Supplementary Note: Sequential mutations in a minibinder against a Nudix hydrolase domain-containing protein

The target is a Nudix hydrolase domain-containing protein from Actinomycetes; the sequence shown may be one domain of it.

Target sequence: MTDTHENHATIRYTADVVAVTDDGRVLLIKRDWDPYEGHWALPGGHVDQGETGLQAAVRELEEETGVRVAEDELRLVGVWDQPDRDPRGRYVTVTYLATVPADTQATAGDDARDARWWPLTNLPQPLAFDHVDILNAVLRATR

Starting binder sequence: EVEYELTVYGKSLEELLKLLKEKIDDELFKAIEEPLKKAFERLEKKRKKRKRTLYQASPRVGRVWASLYYENGEYELVFRKFEE

Structure prediction before any mutation:
């Protein structure tokens, strides 16, 4: 039997935030579970049913780091959709940029082992997923 | 690369495990069973703690990823085996 079915795997949708201070640091969380357990990553997560990516970005940033920003303080950076960027399946992520004061405090939330501000000139290695590419794109866009 | 991927749906972990056991070889099932039980516990803790429409946990053992999702009153398990 020749099935003409395509395996229309679910596309999962996440939102990430590049939160930078005006003195050149970026907020990363240390992942507490797979994939990439123990790696540094941008704050973010799955977009809930009924949420926009922007709404999820605001929510996930606060949940994971305690940092609160308003939706109108976020700017779209781009979309990353390489088929193999996430080992769990087909993942598309939308990334937003927030600029916050240098004295902004962050505290790791439920799903993060740690949350820290890192100099953009000295990022931790390795980063989870394709987040190094995301950060490089932000750096190019802000120059 | 992904050697194969399959998806099963169920109303409980017990149902998911039964379906998965029927579809993968015994060695792989034995390897992922306990990690998947731990992932289910983590997912259920999230469900009790936060109100969301989608919950997820995805254990890995070697070249096997098993992603557990809960949405709309049903569990979805996506099992992926990667090539050597």
């Amino acid at each position: 039997m020749t099935d003409t079915h395509e395996n229309h795997a679910t596309i999962r949708y996440t939102a990430d935030v590049v939160a930078v201070t005006d003195d050149g640091r970026v907020l990363l969380i240390k992942r507490d579970w797979d994939p990439y357990e123990g790696h540094w990553a941008l704050p973010g997560g799955h977009v809930d049913q009924g949420e926009t990516g922007l709404q999820a970005a605001v929510r996930e940033l606060e949940e994971e780091t305690g940092v609160r920003v308003a939706e109108d303080e976020l700017r779209l950076v781009g979309v990353w959709d390489q088929p193999d960027r996430d080992p769990r399946g087909r993942y598309v992520t939308v990334t937003y940029l927030a600029t916050v004061p240098a004295d902004t405090q962050a505290t790791a939330g439920d799903d993060a082992r740690d949350a820290r501000w890192w100099p953009l000139t000295n990022l931790p290695q390795p980063l989870a997923f394709d987040h190094v590419d995301i950060l490089n794109a932000v750096l190019r866009a802000t120059r | 690369e992904v050697e194969y991927e399959l998806t099963v749906y169920g109303k409980s972990l017990e149902e998911l495990l039964k379906l998965l056991k029927e579809k993968i070889d015994d060695e792989l099932f034995k390897a992922i069973e306990e990690p998947l039980k731990k992932a289910f516990e983590r997912l259920e803790k999230k469900r009790k703690k936060r109100k969301r429409t989608l919950y997820q946990a995805s254990p890995r053992v070697g070249r096997v990823w098993a992603s557990l999702y809960y949405e709309n009153g049903e569990y979805e398990l996506v099992f992926r085996k990667f090539e050597e």

Every verdict on binding below comes from a score computed on a modelled interface, and the structures are models too; none of it is measured.

1. The first variant combines R50G and E71D. In the starting design, binder R50 sits in the loop after helix 2, packing against target E63 and forming salt bridges with E63 and D110. Binder E71, on strand 3, only skims target R12 and Q49. Computed binding goes down, and the starting design stays the best design so far. G50 has no lasting target contact, and D71 stays near Q49 alone. Losing a positive charge opposite two target acids probably contributes, though the pair does not separate the two mutations.

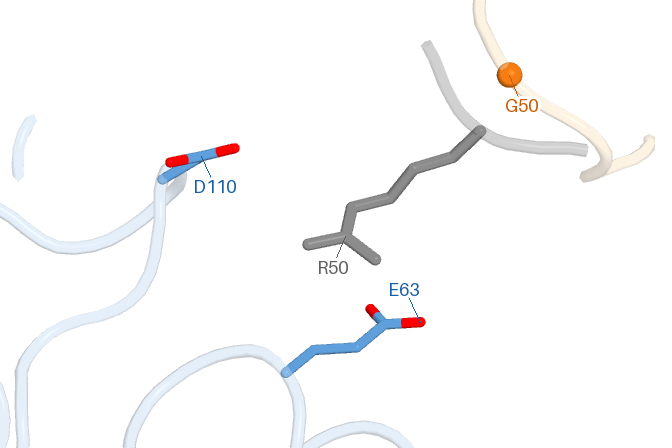
Close-up of R50G, with the old side chain gray, the new residue orange and target E63 and D110 blue. The close-ups each come from a single predicted structure, whose polar contacts are dashed; only those that persist from model to model count as bonds in the text.

2. R52Y and Q56H are made together. Binder R52, in the same loop, packs on target D48 and R59 and forms salt bridges with D48 and E63, despite the like charge of nearby R59. Binder Q56, on strand 2, packs on target H46 and hydrogen-bonds to R88. The pair is strongly disfavored by the calculation and is not kept. Y52 merely grazes D48 and Q49, while H56 still reaches H46 and R88. The likelier cost is the lost charge pairing at position 52, but this variant cannot prove it.

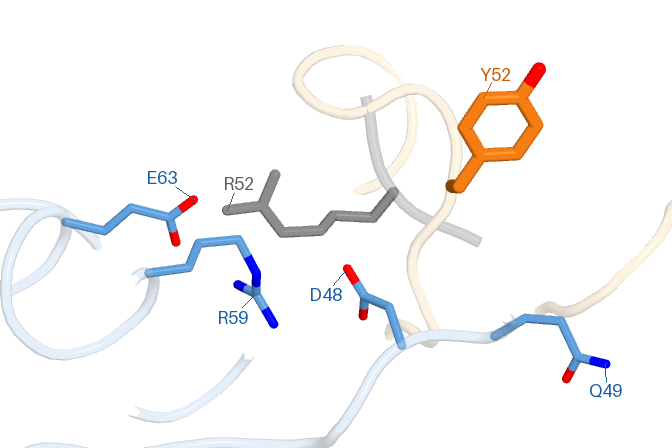
Close-up of R52Y with target D48, Q49, R59 and E63.

3. R60M changes a binder loop residue that lies at the edge of target D34. Predicted affinity falls, so R60 remains. M60 sits in much the same marginal place, and the contacts alone do not account for the drop. One possibility is that a positive charge near the acidic D34 helps even without close packing.

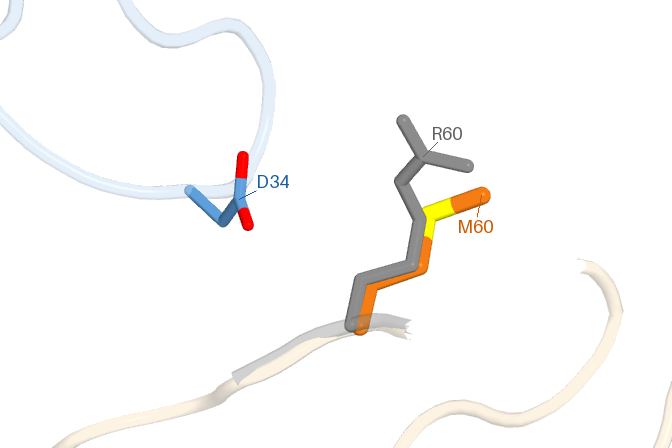
Close-up of R60M with target D34.

4. Q56L tests binder position 56 by itself, where Q56 packs on target H46 and hydrogen-bonds to R88. The mutation is predicted to destabilize the complex severely, and it is dropped. The model gives no reliable placement for this variant, so its new contacts cannot be read. Leucine cannot form the side-chain hydrogen bond that glutamine makes to R88, which may be part of the reason.

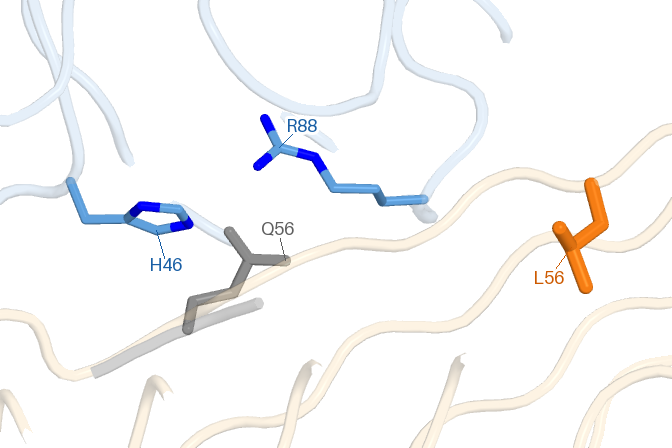
Close-up of Q56L, the variant laid onto the earlier design's pose, with target H46 and R88.

5. R50S and S67G come together. Binder R50 again brings its salt bridges to target E63 and D110; binder S67, on strand 3, lightly touches R88. The calculation disfavors the pair, and neither mutation is carried forward. Neither new residue holds a steady target contact. Serine is polar but uncharged, so it cannot replace arginine's attraction to the two acids, a plausible but unisolated cause.

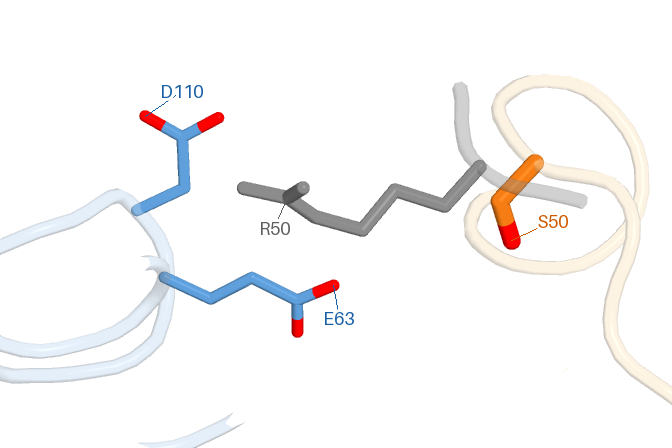
Close-up of R50S with target E63 and D110.

6. Q56L returns, now with S67A. The starting residues are Q56, which contacts target H46 and R88, and S67, which brushes R88. Computed binding goes down once more, and the best design so far is unchanged. L56 now only skims R88, A67 packs on R88, and binder W65 loses its packing on D34. The loss of polar contact at position 56 is a reasonable suspect, as in the single mutation.

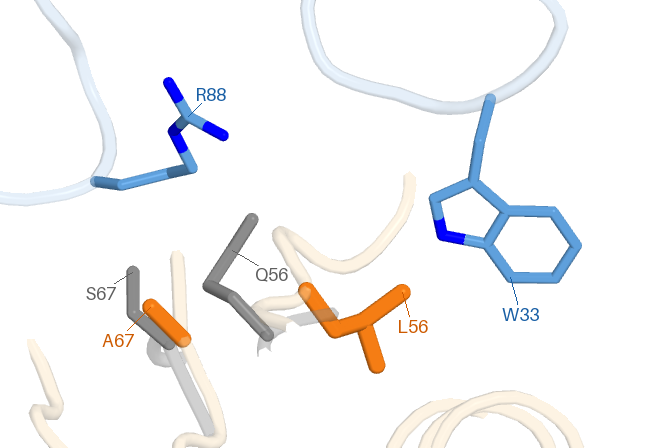
Close-up of Q56L and S67A, the old binder laid onto the new pose, with target W33 and R88.

7. S58G trims a small binder loop residue that packs on target R88. Predicted affinity is essentially unchanged, and the mutation is not adopted. G58 lies near D34 instead. Elsewhere, binder K46 gains a salt bridge with D111, while R52 loses its salt bridge with D48. These gains and losses may roughly cancel.

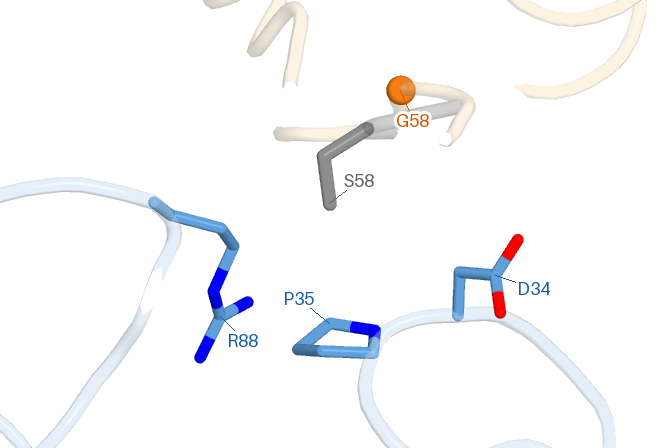
Close-up of S58G with target D34, P35 and R88.

8. S58K puts a long, charged side chain at the same binder position, where S58 packs on target R88. The change is expected to hurt binding badly, so S58 stays. No dependable pose is predicted, which leaves the new contacts unknown. Placing a positive lysine beside the positive R88 is a likely source of trouble.

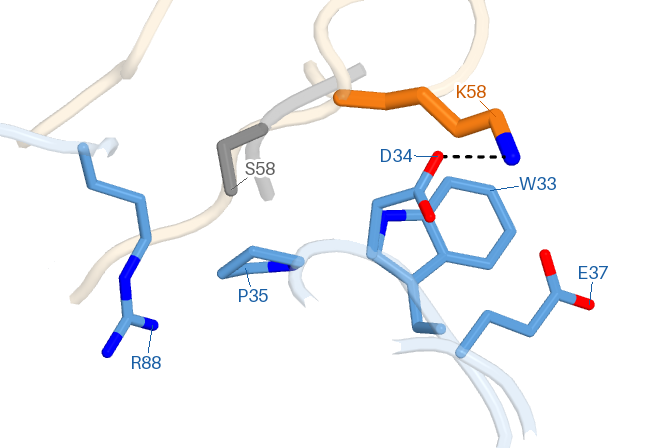
Close-up of S58K with target W33, D34, P35, E37 and R88.

9. Y69M alters binder strand 3, where Y69 packs on target R12 and hydrogen-bonds to Y91. Computed binding drops steeply, and Y69 is retained. M69 still packs on R12, but the hydrogen bond to Y91 is gone, and binder K49 no longer packs on D110. Methionine has no hydroxyl group with which to replace the lost bond, which probably matters here.

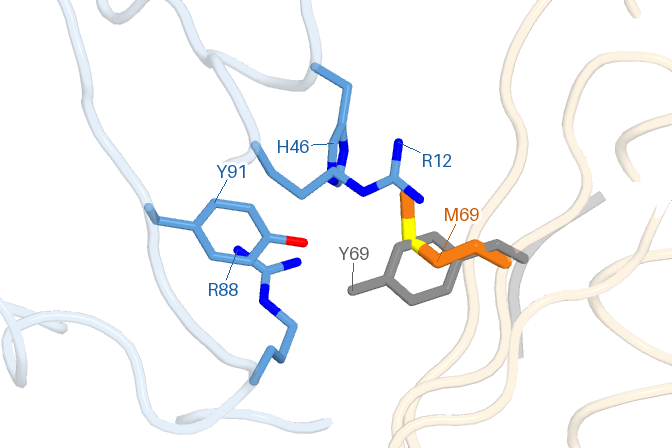
Close-up of Y69M with target R12, H46, R88 and Y91.

10. T53D affects a binder loop residue whose side chain packs on target Q49 and hydrogen-bonds to its backbone. The mutation is predicted to destabilize the complex strongly and is discarded. D53 packs on D48 and Q49 and even hydrogen-bonds to the backbones of Q49 and G50. Its negative charge, however, lies close to that of D48, and this repulsion may outweigh the added contact.

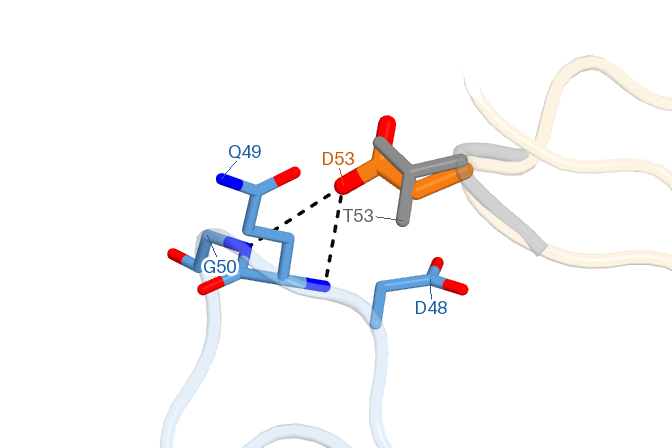
Close-up of T53D with target D48, Q49 and G50.

11. R52K keeps the positive charge at binder position 52, where R52 packs on target D48 and R59 and bridges D48 and E63. Even so, predicted affinity falls, and arginine stays. K52 forms salt bridges with E60 and E63 but only packs on D48, and binder R50 loses its packing on E63. Charge alone seems insufficient here; the missing salt bridge with D48 may be one cost.

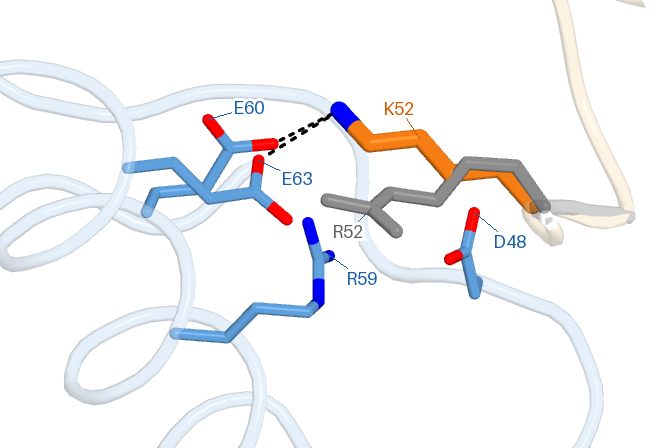
Close-up of R52K with target D48, R59, E60 and E63.

12. R42K and L54M are introduced together. Binder R42, on helix 2, packs on target W33 and forms a salt bridge with D111; binder L54, in the loop, packs on H46. The pair is expected to hurt binding, and both original residues remain. K42 still packs on W33 and M54 on H46, but the salt bridge with D111 is missing. That loss is the clearest candidate, though the mutations are not separated.

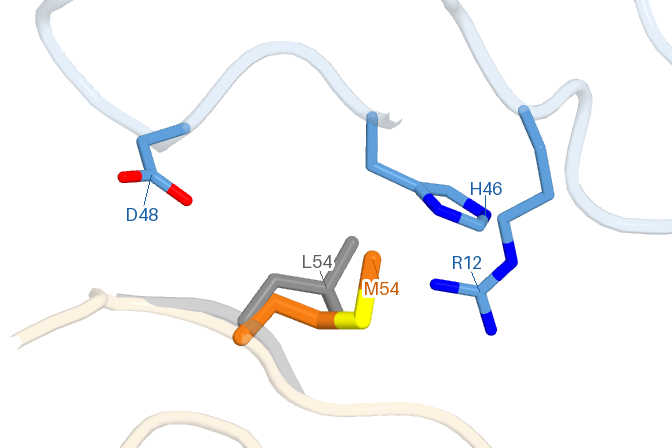
Close-up of L54M with target R12, H46 and D48.

13. R80Q changes binder strand 4, where the side chain of R80 hydrogen-bonds to the backbone of target P87 and packs on P87, R88 and G89. The calculation strongly disfavors it, and R80 is kept. Q80 packs only on R88. The shorter glutamine probably cannot maintain arginine's full reach across this target loop.

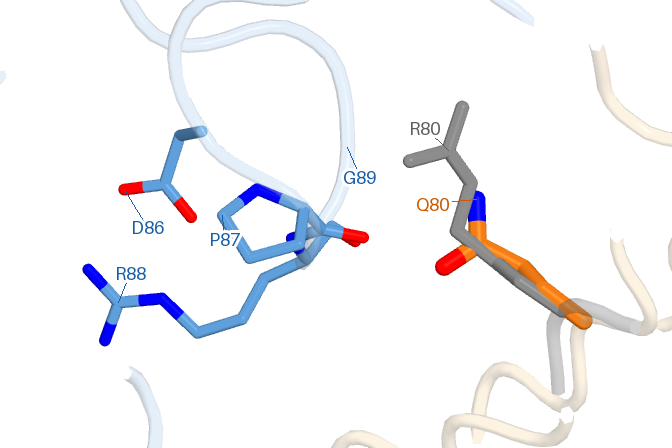
Close-up of R80Q with target D86, P87, R88 and G89.

14. W65L replaces a large aromatic residue on binder strand 3 that packs on target D34, P35 and P87. Computed binding goes up sharply, so L65 is carried forward in the new best design so far. L65 packs on P87 and R88, and binder R60 now packs on D34. The smaller side chain may relieve crowding and let its neighbor settle against the target.

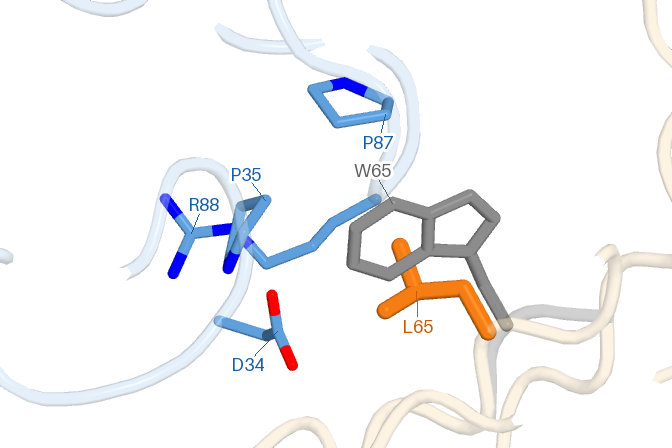
Close-up of W65L with target D34, P35, P87 and R88.

15. Starting from the L65 design, E15M and S58Y are combined. Binder E15, on helix 1, has no steady target contact; S58 packs on target R88. The pair is predicted to destabilize the complex greatly and is rejected. The binder's pose shifts: Y58 packs on D34, T53 loses Q49, and Q56 loses its hydrogen bond to R88. Tyrosine's bulk may force this movement, but E15M cannot be excluded.

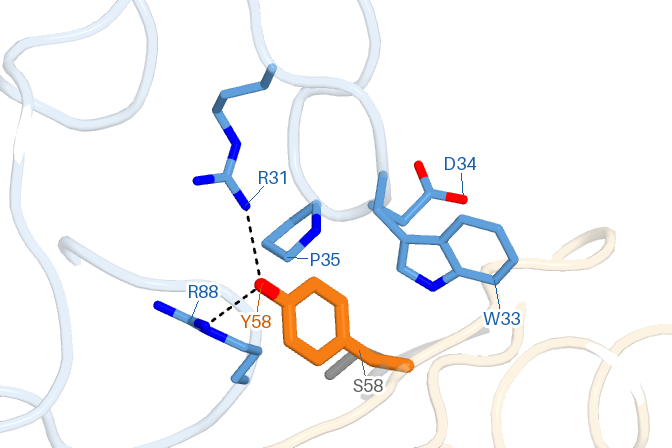
Close-up of S58Y with target R31, W33, D34, P35 and R88.

16. K49H is paired with R52E. Binder K49, on helix 2, forms a salt bridge with target D110. R52 packs on D48 and R59 and bridges E60 and E63. Predicted affinity falls heavily, and neither mutation is retained. No trustworthy pose emerges, so the new contacts are unknown. Reversing the charge at position 52, amid target acids, is a likely problem, although the histidine change may add to it.

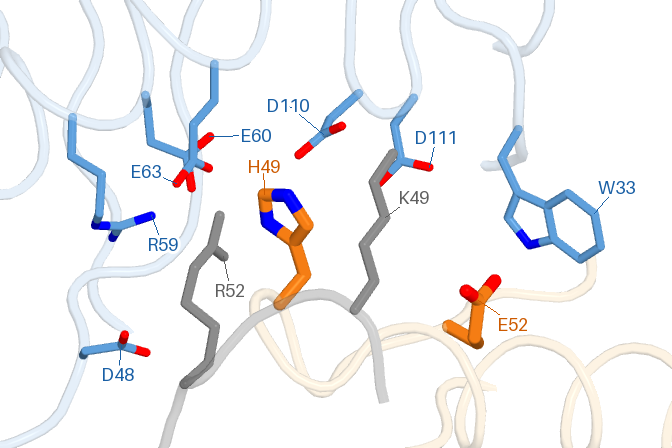
Close-up of K49H and R52E, the variant laid onto the earlier design's pose, with target W33, D48, R59, E60, E63, D110 and D111.

17. K46R joins R80M. Binder K46, on helix 2, sits at the margin of target D111; R80 hydrogen-bonds to the backbone of P87 and packs on R88. The pair is disfavored by a wide margin, leaving the L65 design in place. R46 gains a salt bridge with D111, while M80 packs on R88 without the hydrogen bond to P87. Methionine cannot make that polar contact, a loss that the new salt bridge may not repay.

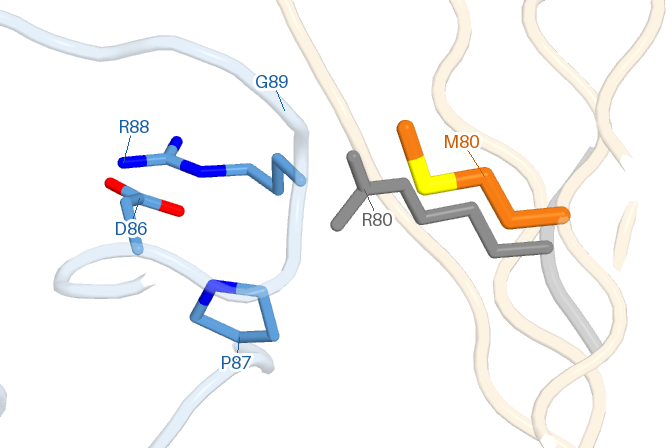
Close-up of R80M with target D86, P87, R88 and G89.

18. K46P and K49G both fall on binder helix 2. K46 lies near target D111, and K49 forms a salt bridge with D110. Computed binding goes down drastically, and both lysines stay. The modelled pose is too uncertain to interpret. Proline and glycine both tend to weaken helices, and here they also remove two positive charges; the separate effects remain unresolved.

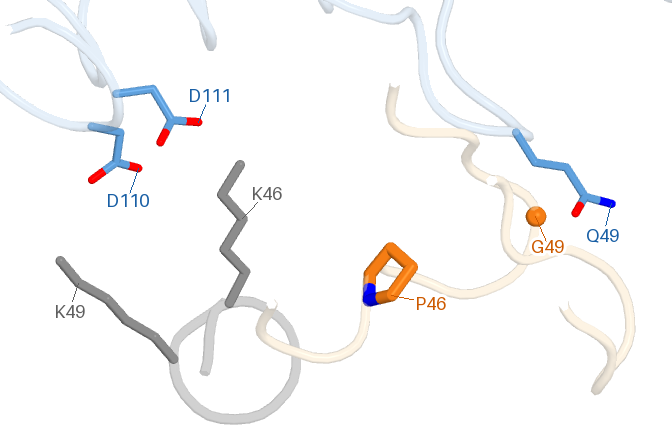
Close-up of K46P and K49G, the variant laid onto the earlier design's pose, with target Q49, D110 and D111.

19. T53S and Q56E are tested together. Binder T53 hydrogen-bonds to target D48 through both backbone and side chain, and its side chain also bonds to the backbone of Q49. Q56 packs on H46 and hydrogen-bonds to R88. The pair is predicted to stabilize the complex, and both mutations are kept. S53 preserves those hydrogen bonds and also packs on D48; E56 packs on H46 and R88 and forms a salt bridge with R88. That opposite-charge pairing may help, but the gain cannot be assigned to either mutation.

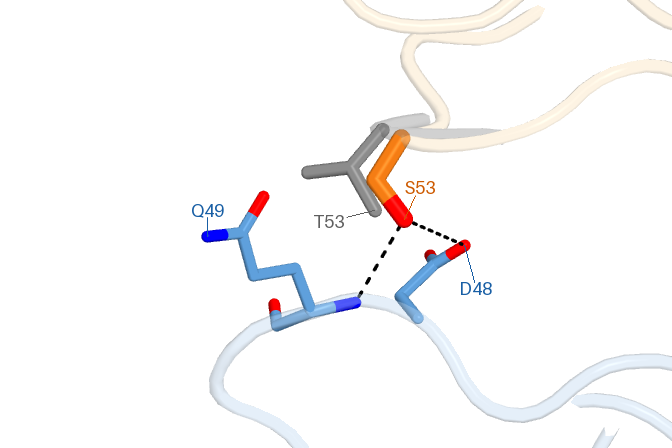
Close-up of T53S with target D48 and Q49.

The overall best design is therefore the starting binder with W65L, T53S and Q56E. Its predicted affinity is far above that of the starting design.

Final binder sequence: EVEYELTVYGKSLEELLKLLKEKIDDELFKAIEEPLKKAFERLEKKRKKRKRSLYEASPRVGRVLASLYYENGEYELVFRKFEE

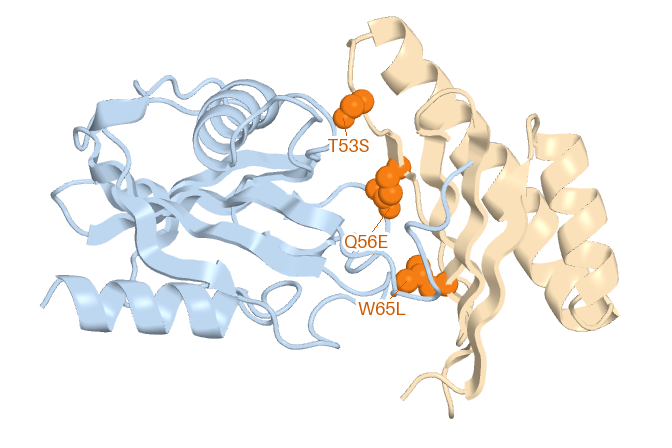
The whole final complex, with the target pale blue, the binder pale orange and the side chains that differ from the starting design shown as orange spheres.

What this target wants from a binder, as far as the predictions go, is positive charge facing its acidic patches. Binder R42, K49, R50 and R52 meet D32, D48, E63 and D110. At position 52, lysine alone is disfavored, so arginine is the safer choice; the evidence at 42, 49 and 50 comes only from paired mutations. R60, near D34, also appears worth keeping.

Around target R88, the predictions favor a polar or acidic residue at binder position 56 and disfavor leucine. Glutamate does well there, but only alongside T53S. Position 53 suits a small hydroxyl residue, while aspartate beside D48 is disfavored. Position 58 tolerates serine or glycine; lysine is strongly disfavored, and tyrosine fares badly in a pair.

On the binder's strands, leucine at 65 is clearly favored over tryptophan. Y69 is best kept for its contacts with R12 and Y91, and R80 for its hold on the P87 loop. The predictions also advise against helix-weakening residues in helix 2, and against assuming that more contact, or a bigger side chain, means stronger binding.